# Fitting a nanobody to a DUF7336 domain

This site on a DUF7336 domain-containing protein poses a mixed chemical problem. Its strands expose aromatic and aliphatic side chains, while the neighboring loops are rich in acids. A binder has to cover greasy surface while accommodating the charges beside it.

Target sequence: MQKVYFLYHVLYEDTDDEVAKIIGIYSSYKNAELAMERTKNKPGFIDFPDGFQILEDVLNRDSWVEGFVTYTYPID

Starting nanobody: QVQLQESGGGLVQAGGSLRLSCAASGNTRGLLKFGWYRQAPGKEREFVAGIFIDYTLYADSVKGRFTISRDNAKNTVYLQMNSLKPEDTAVYYCAAYNTRTQRDYWGQGTQVTVSS

Predicted complex (target, then binder):
């Protein structure tokens, strides 16, 4: 079972103005995390660090909508 | 708390087209990932098409014939089915996944019948 990792960013979560954008798709959690680190200080992201999320997904189509794990970038 | 309602199924001749709709209602925030599945009598449910934000993927059996799309303003996902074959006959299910709560939701299904 091959896993992929979507790095994406969500603005205005839980509102009618919610916007989501895929930043990249990676072969490992570590690669997605490194991409997040490269992106977090860019314009449009630097003021919204809570918006970064990583979705672990499976290329096996039988599990497209079930059994997934979402990781949220913590603010420290 | 989310309800999914499929529509647009029916009877169609081989080579024809149908457009399925899946309308989400209720607390739809966080629904970024949607899919279409189908199940024919005596067969296991199979993946047809999926969309996550703007990323799409398709089962090999429908690639080039089916197109999944999403109306960002309406919490509605579509499946455009072209060049239909008798093998496409099935109940089609819409599914959604809330990436924040990690909950999944399923519609009740809509019948598609392709006659030769």
């Amino acid at each position: 079972m091959q896993k992929v990792y979507f790095l994406y960013h969500v603005l205005y979560e839980d509102t009618d103005d919610e916007v989501a954008k895929i930043i990249g798709i990676y072969s490992s959690y570590k690669n997605a995390e490194l991409a997040m680190e490269r992106t977090k200080n860019k314009p449009g992201f630097i003021d919204f660090p809570d918006g970064f999320q990583i979705l672990e997904d499976v290329l096996n189509r039988d599990s497209w909508v079930e059994g997934f794990v979402t990781y949220t970038y913590p603010i420290d | 708390q989310v309800q999914l309602q499929e529509s647009g199924g029916g009877l169609v001749q081989a080579g024809g087209s149908l457009r399925l709709s899946c309308a989400a209602s209720g607390n739809t925030r966080g629904l970024l990932k949607f899919g279409w599945y189908r199940q024919a009598p005596g067969k296991e449910r199979e993946f047809v098409a999926g969309i996550f934000i703007d990323y799409t993927l398709y089962a090999d059996s429908v690639k080039g014939r089916f197109t999944i799309s999403r109306d960002n303003a309406k919490n509605t996902v579509y499946l455009q089915m072209n060049s239909l074959k008798p093998e496409d006959t099935a109940v089609y299910y819409c599914a959604a996944y809330n990436t924040r709560t990690q909950r999944d939701y399923w519609g009740q299904g809509t019948q598609v019948t392709v006659s030769s």

Structures and effects on binding all come from computation, with no experiment behind them. Residues are numbered sequentially along each chain, without an antibody numbering scheme. Every swap is in the binder, and each mutant is built on, and compared with, the best design so far.

## CDR2 and the surface near the target's W64

Problem: Does Y55D+A95L reduce the binder's predicted hold on the target?

Solution: Yes, drastically. In CDR2, Y55 rests against the target's F6 and I25, while A95 in CDR3 grazes target V65. The mutant has no reliable pose. Aspartate may suit that greasy surface poorly, or leucine may crowd its neighbors; the pair cannot tell us which.

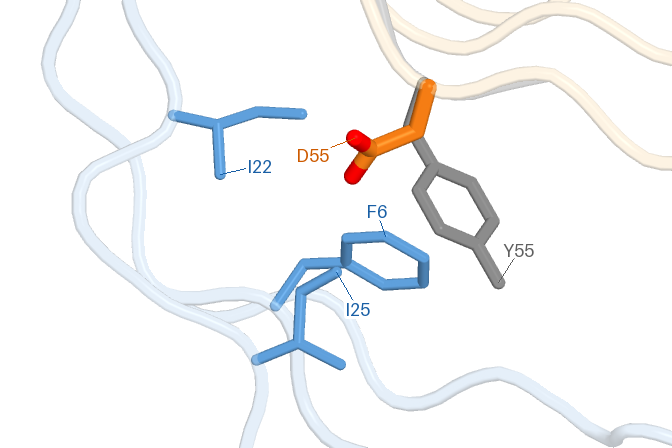
Y55D overlaid on the earlier pose near target F6, I22 and I25, with the old side chain gray, the new one orange and target residues blue. These views use one predicted model apiece and draw its polar contacts as dashes; the text goes by what most predictions agree on, which may be fewer bonds.

Problem: Is G35H predicted to strengthen or weaken binding?

Solution: To strengthen it, so H35 is carried forward. This CDR1 glycine only brushes the target's W64, and histidine finds no steady partner here. Binder K33, F34 and Y37 even lose hydrogen bonds to the target, so the contacts do not explain the gain.

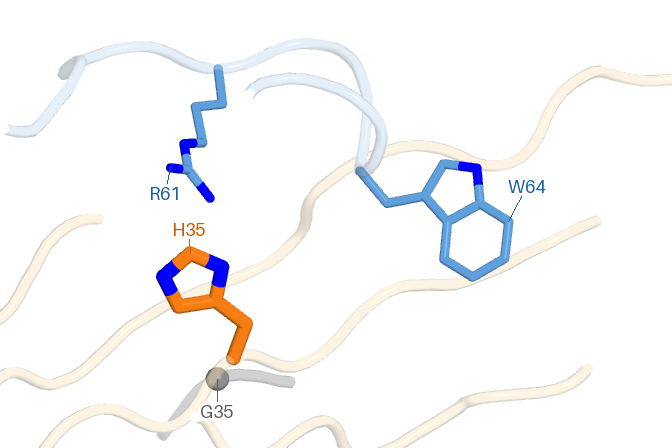
G35H beside target R61 and W64.

## Around the target's Y8

Problem: Will the target be bound less tightly after I53K?

Solution: Yes, far less tightly, by prediction. I53 in CDR2 sits against the target's Y8, A20 and I22, and with lysine no dependable pose emerges. Burying a charge on this nonpolar patch is probably costly.

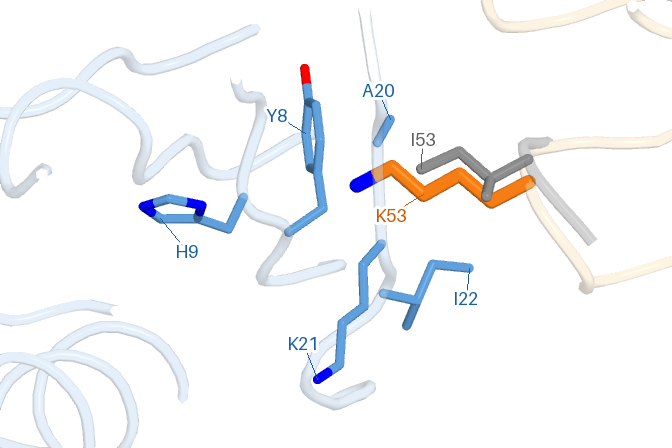
I53K overlaid on the earlier pose near target Y8, A20, K21 and I22.

Problem: Would T99V outcompete the best design so far?

Solution: Plausibly not; the predictions are evenly matched, and T99 stays. This CDR3 position hydrogen-bonds to the target's T70 through its backbone, which valine does too. Extra packing elsewhere, against target S63 and W64, brings no clear advantage.

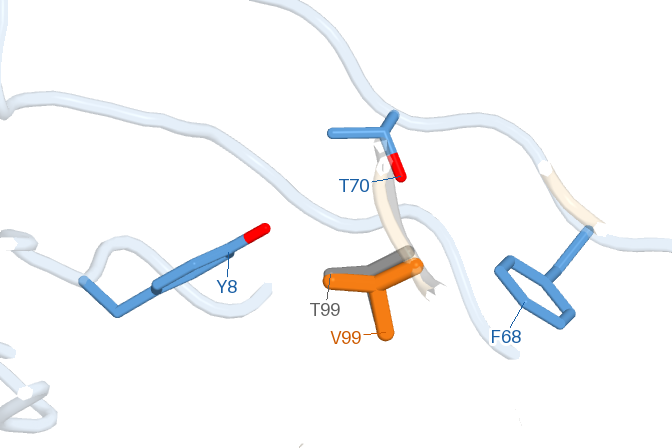
T99V with target Y8, F68 and T70.

Problem: Does L32N+N98P loosen the binder's hold?

Solution: Yes, the predicted hold is much weaker. L32 in CDR1 covers the target's Y8 and A20, and N98 in CDR3 just reaches target F68. The mutant cannot be placed with confidence. Lost hydrophobic cover or a proline-constrained loop could each be responsible.

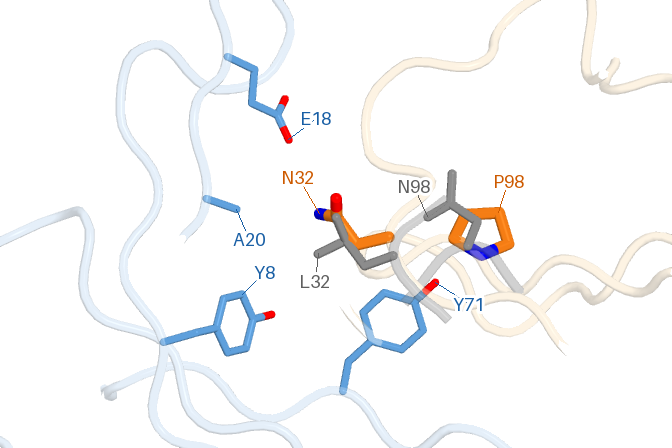
L32N+N98P near target Y8, E18, A20 and Y71.

Problem: Is F52M+I53R expected to strengthen or weaken binding?

Solution: To weaken it severely. F52 in CDR2 nestles among the target's F6, Y8, I22 and L55, next to the binder's I53. The pair removes a ring and adds a charge, leaving no convincing pose. Arginine may share lysine's difficulty, but neither swap is isolated.

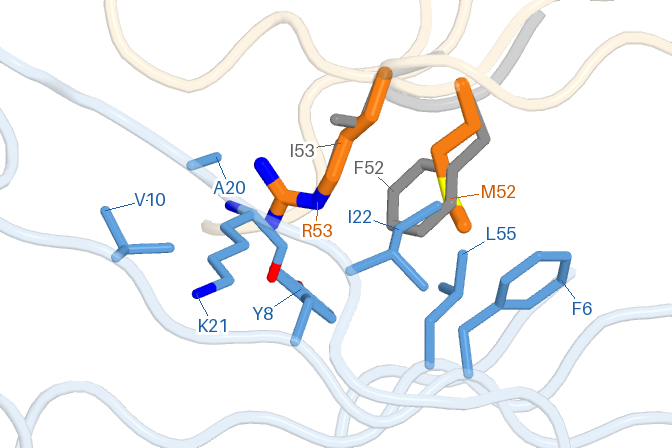
F52M+I53R overlaid on the earlier pose near target F6, Y8, A20, I22 and L55.

Problem: Will the target be held less tightly after F52D?

Solution: Yes, the model predicts a large loss. No trustworthy pose remains once aspartate replaces the ring. A short, charged side chain presumably cannot cover the four hydrophobic target residues that phenylalanine touches.

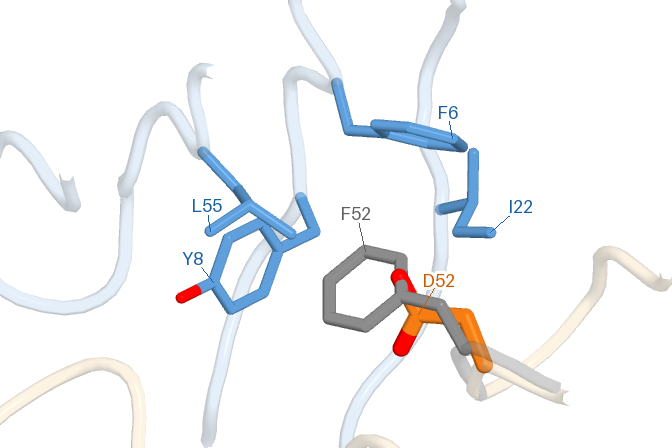
F52D overlaid on the earlier pose near target F6, Y8, I22 and L55.

Problem: Would L32F outcompete the best design so far?

Solution: Yes, the prediction says it would, and F32 joins H35. Phenylalanine keeps leucine's contacts with the target's Y8 and A20 and also reaches V10 and E18, suggesting that the broader ring fills this surface better. The pose shifts, and binder R29 gains a salt bridge to target D14.

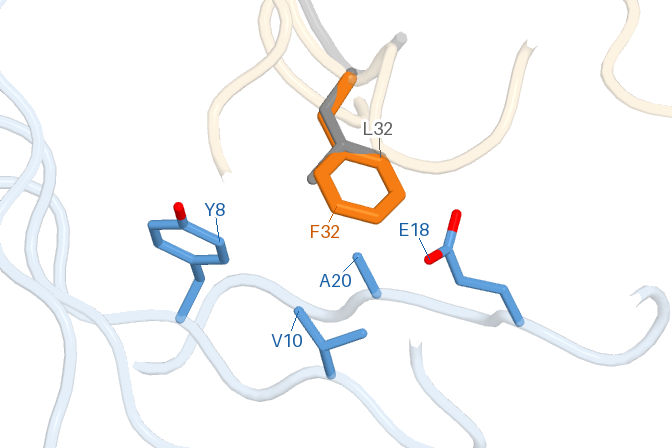
L32F against target Y8, V10, E18 and A20.

## Along CDR2 and across to CDR3

Problem: Does D54V reduce the binder's hold?

Solution: Yes, the computed hold falls sharply. D54 in CDR2 hardly meets the target's I22, yet the valine mutant has no credible pose. So slight a contact cannot explain this; perhaps aspartate supports a turn that branched valine disfavors.

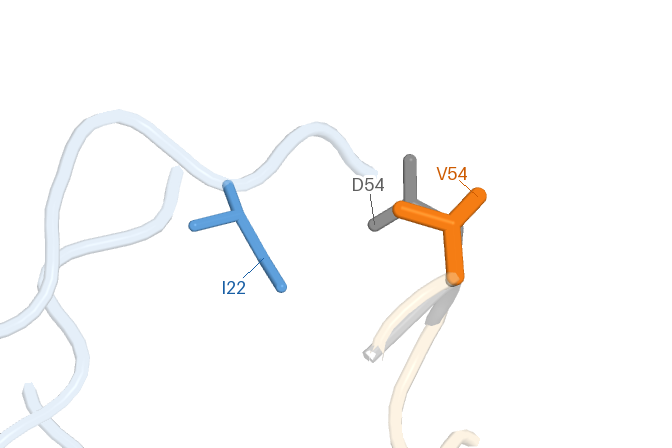
D54V overlaid on the earlier pose beside target I22.

Problem: Is Y58F predicted to strengthen or weaken binding?

Solution: Neither; predicted binding stays about the same, and Y58 remains. Neither ring keeps a steady target contact from this CDR2 position, so the hydroxyl seems dispensable. The pose moves and adds packing along the target's D62 to W64, without evident benefit.

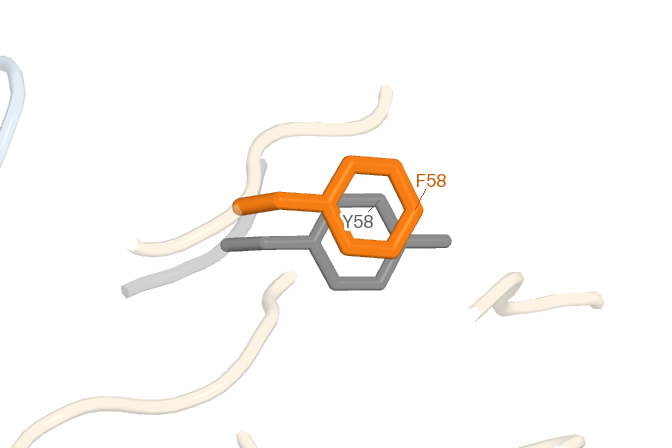
Y58F, with no target residue close enough to draw.

Problem: Will the target be bound less tightly after D54M+Y97L?

Solution: Yes, much less tightly in the model, which finds no reliable pose. Both original residues touch the target only lightly: D54 at I22, and CDR3's Y97 at L55 and T70. Losing D54 again is a possible cause, though losing the tyrosine ring may matter too.

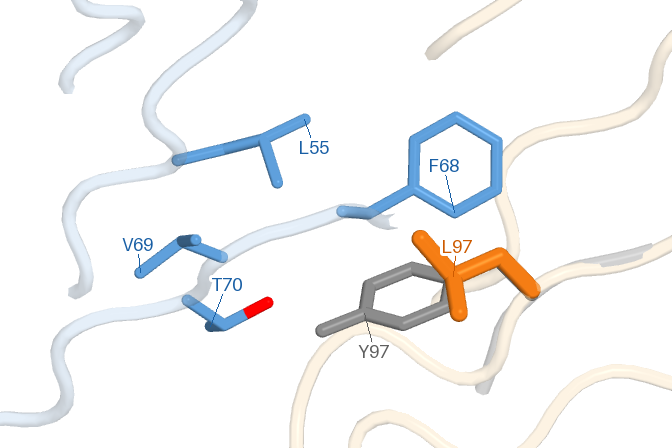
Y97L overlaid on the earlier pose near target L55, F68, V69 and T70.

Problem: Would F52L outcompete the best design so far?

Solution: No, it is predicted to lose by a wide margin. Leucine is hydrophobic, yet it yields no settled pose against the target's F6, Y8, I22 and L55. Alongside F52D, this suggests that the pocket needs the size and flat shape of a ring.

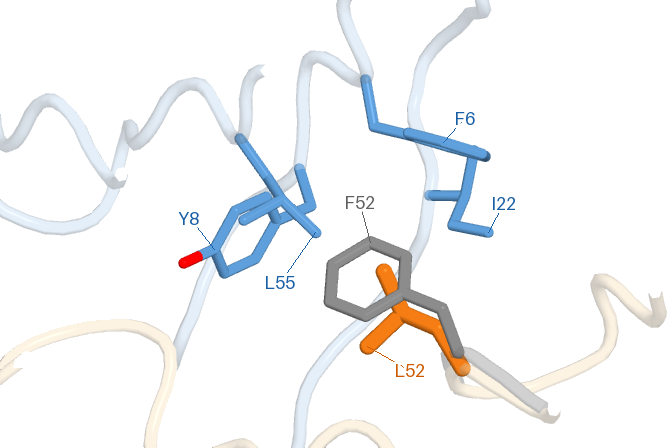
F52L overlaid on the earlier pose near target F6, Y8, I22 and L55.

## CDR1 and the acidic loop

Problem: Does R29G loosen the binder's hold?

Solution: Yes, the modelled hold is greatly reduced. R29 forms salt bridges with the target's D14 and D16, hydrogen-bonds to the D14 backbone and leans on T15. Glycine keeps none of this. The pose shifts and binder F32 leaves target Y8 and V10, so arginine probably anchors the whole loop.

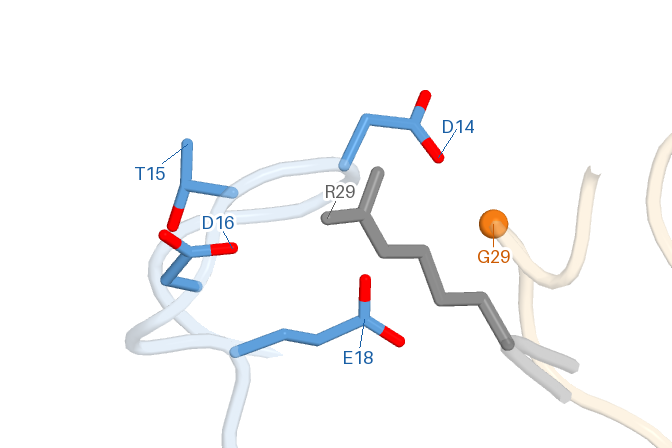
R29G beside target D14, T15, D16 and E18.

Problem: Is F32A predicted to strengthen or weaken binding?

Solution: To weaken it greatly. Alanine loses the ring's contacts with the target's Y8, V10, E18 and A20. As the pose moves, the salt bridge from binder R29 to target D14 breaks, as do hydrogen bonds from binder G30 and T99. The ring and its polar neighbors appear to support one another.

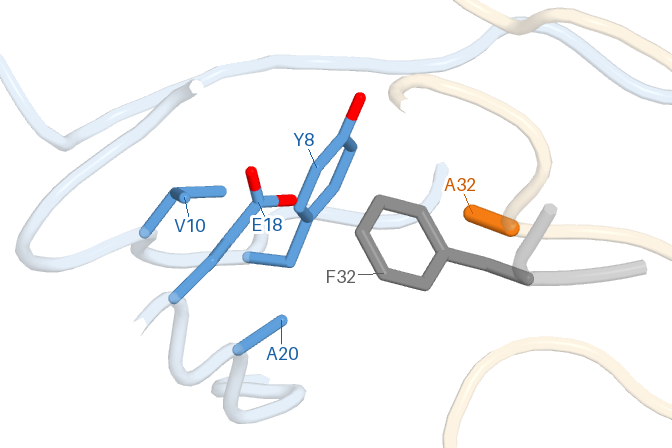
F32A near target Y8, V10, E18 and A20.

## The rim of the site

Problem: Will the target be bound less tightly after L57F?

Solution: No, about equally tightly by prediction, and L57 stays. This CDR2 leucine touches the target's W64, whereas phenylalanine has no lasting contact in the shifted pose. That particular contact seems to contribute little.

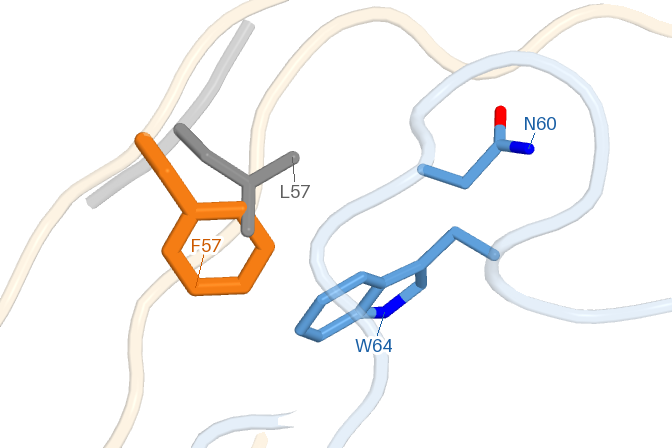
L57F near target N60 and W64.

Problem: With F32 now in place, would T99V outcompete the best design so far?

Solution: Plausibly not; the predictions are again level, so threonine remains. Here T99 hydrogen-bonds to the target's Y8, while similarly shaped valine packs against it as the pose adjusts. One interaction may simply offset the other.

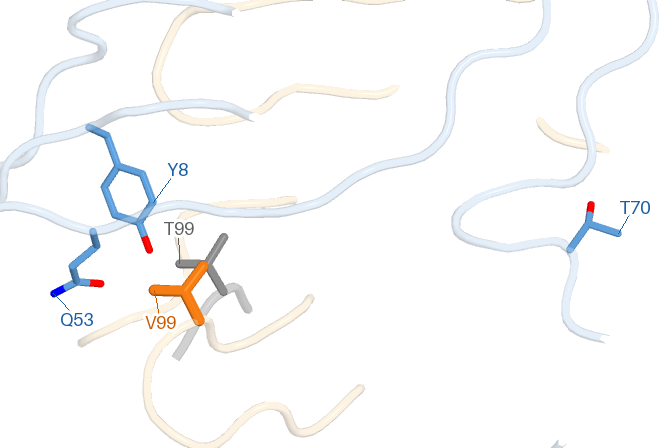
T99V with target Y8, Q53 and T70.

Problem: Does Y58M+Y97W reduce the binder's hold?

Solution: No, the predicted hold becomes firmer, and both swaps are kept. Position 58 still has no steady partner, while W97 trades tyrosine's faint contacts for packing against the target's F68. In the shifted pose, binder Q102 also meets F68, and the backbone of binder T99 bonds to target T70. The larger ring is a plausible contributor, but neither swap is tested alone.

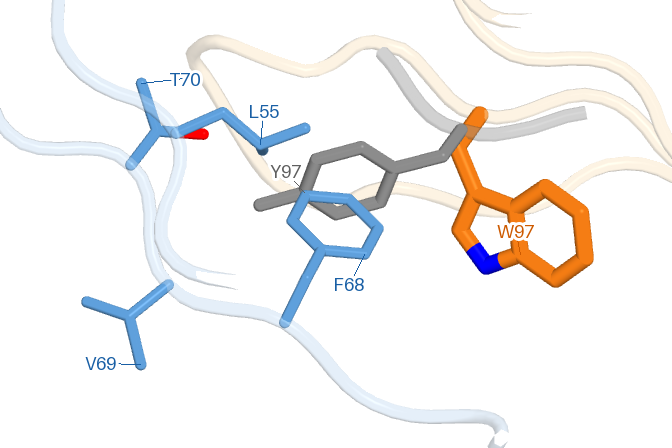
Y97W near target L55, F68, V69 and T70.

Problem: Is F32Y+R100I predicted to strengthen or weaken binding?

Solution: To weaken it substantially. Y32 keeps the packing on the target's Y8, V10 and A20 and hydrogen-bonds to E18, while binder G30 loses its own bond to E18. In CDR3, I100 merely touches target E13, where arginine formed salt bridges with E13 and D14. The lost charge is a likely cause, though tyrosine may share the blame.

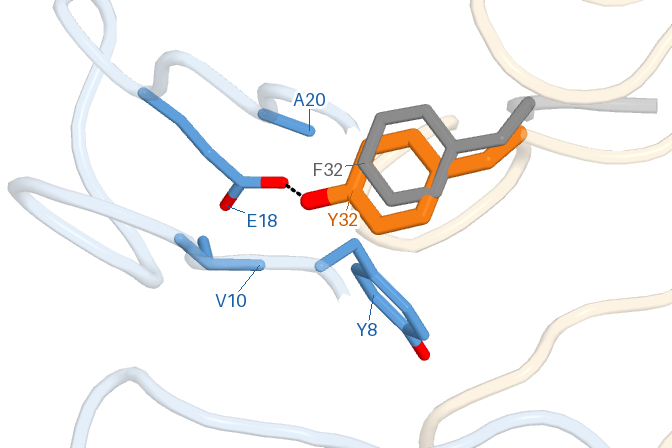
F32Y against target Y8, V10, E18 and A20.

## The assembled interface

The best design overall carries L32F+G35H+Y58M+Y97W. It is predicted to bind far better than the starting nanobody, with moderate confidence in the modelled interface.

Final sequence: QVQLQESGGGLVQAGGSLRLSCAASGNTRGLFKFHWYRQAPGKEREFVAGIFIDYTLMADSVKGRFTISRDNAKNTVYLQMNSLKPEDTAVYYCAAWNTRTQRDYWGQGTQVTVSS

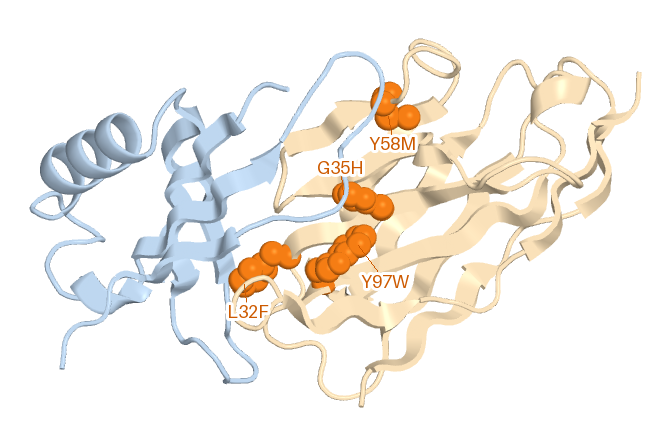
The whole final complex, with the target pale blue, the binder pale orange and side chains that differ from the start as orange spheres.

## What this target wants

The predictions favor a hydrophobic core around the target's Y8. On the binder, that means phenylalanine at 52, a broad ring at 32 and nonpolar I53, with Y55 covering target F6 and I25. At the edge, they favor positive charge facing the target's acidic loop, clearly at binder R29 and probably at R100.

They also favor H35, which lies against target W64 in the final model, and W97 against target F68, although W97 is supported only together with M58. Binder positions 57, 58 and 99 tolerate the conservative swaps tried.

The changes to avoid, by these predictions, are charge at binder positions 52 or 53, smaller side chains at 32 or 52, and removal of R29. D54 also looks worth keeping, even though it scarcely touches the target.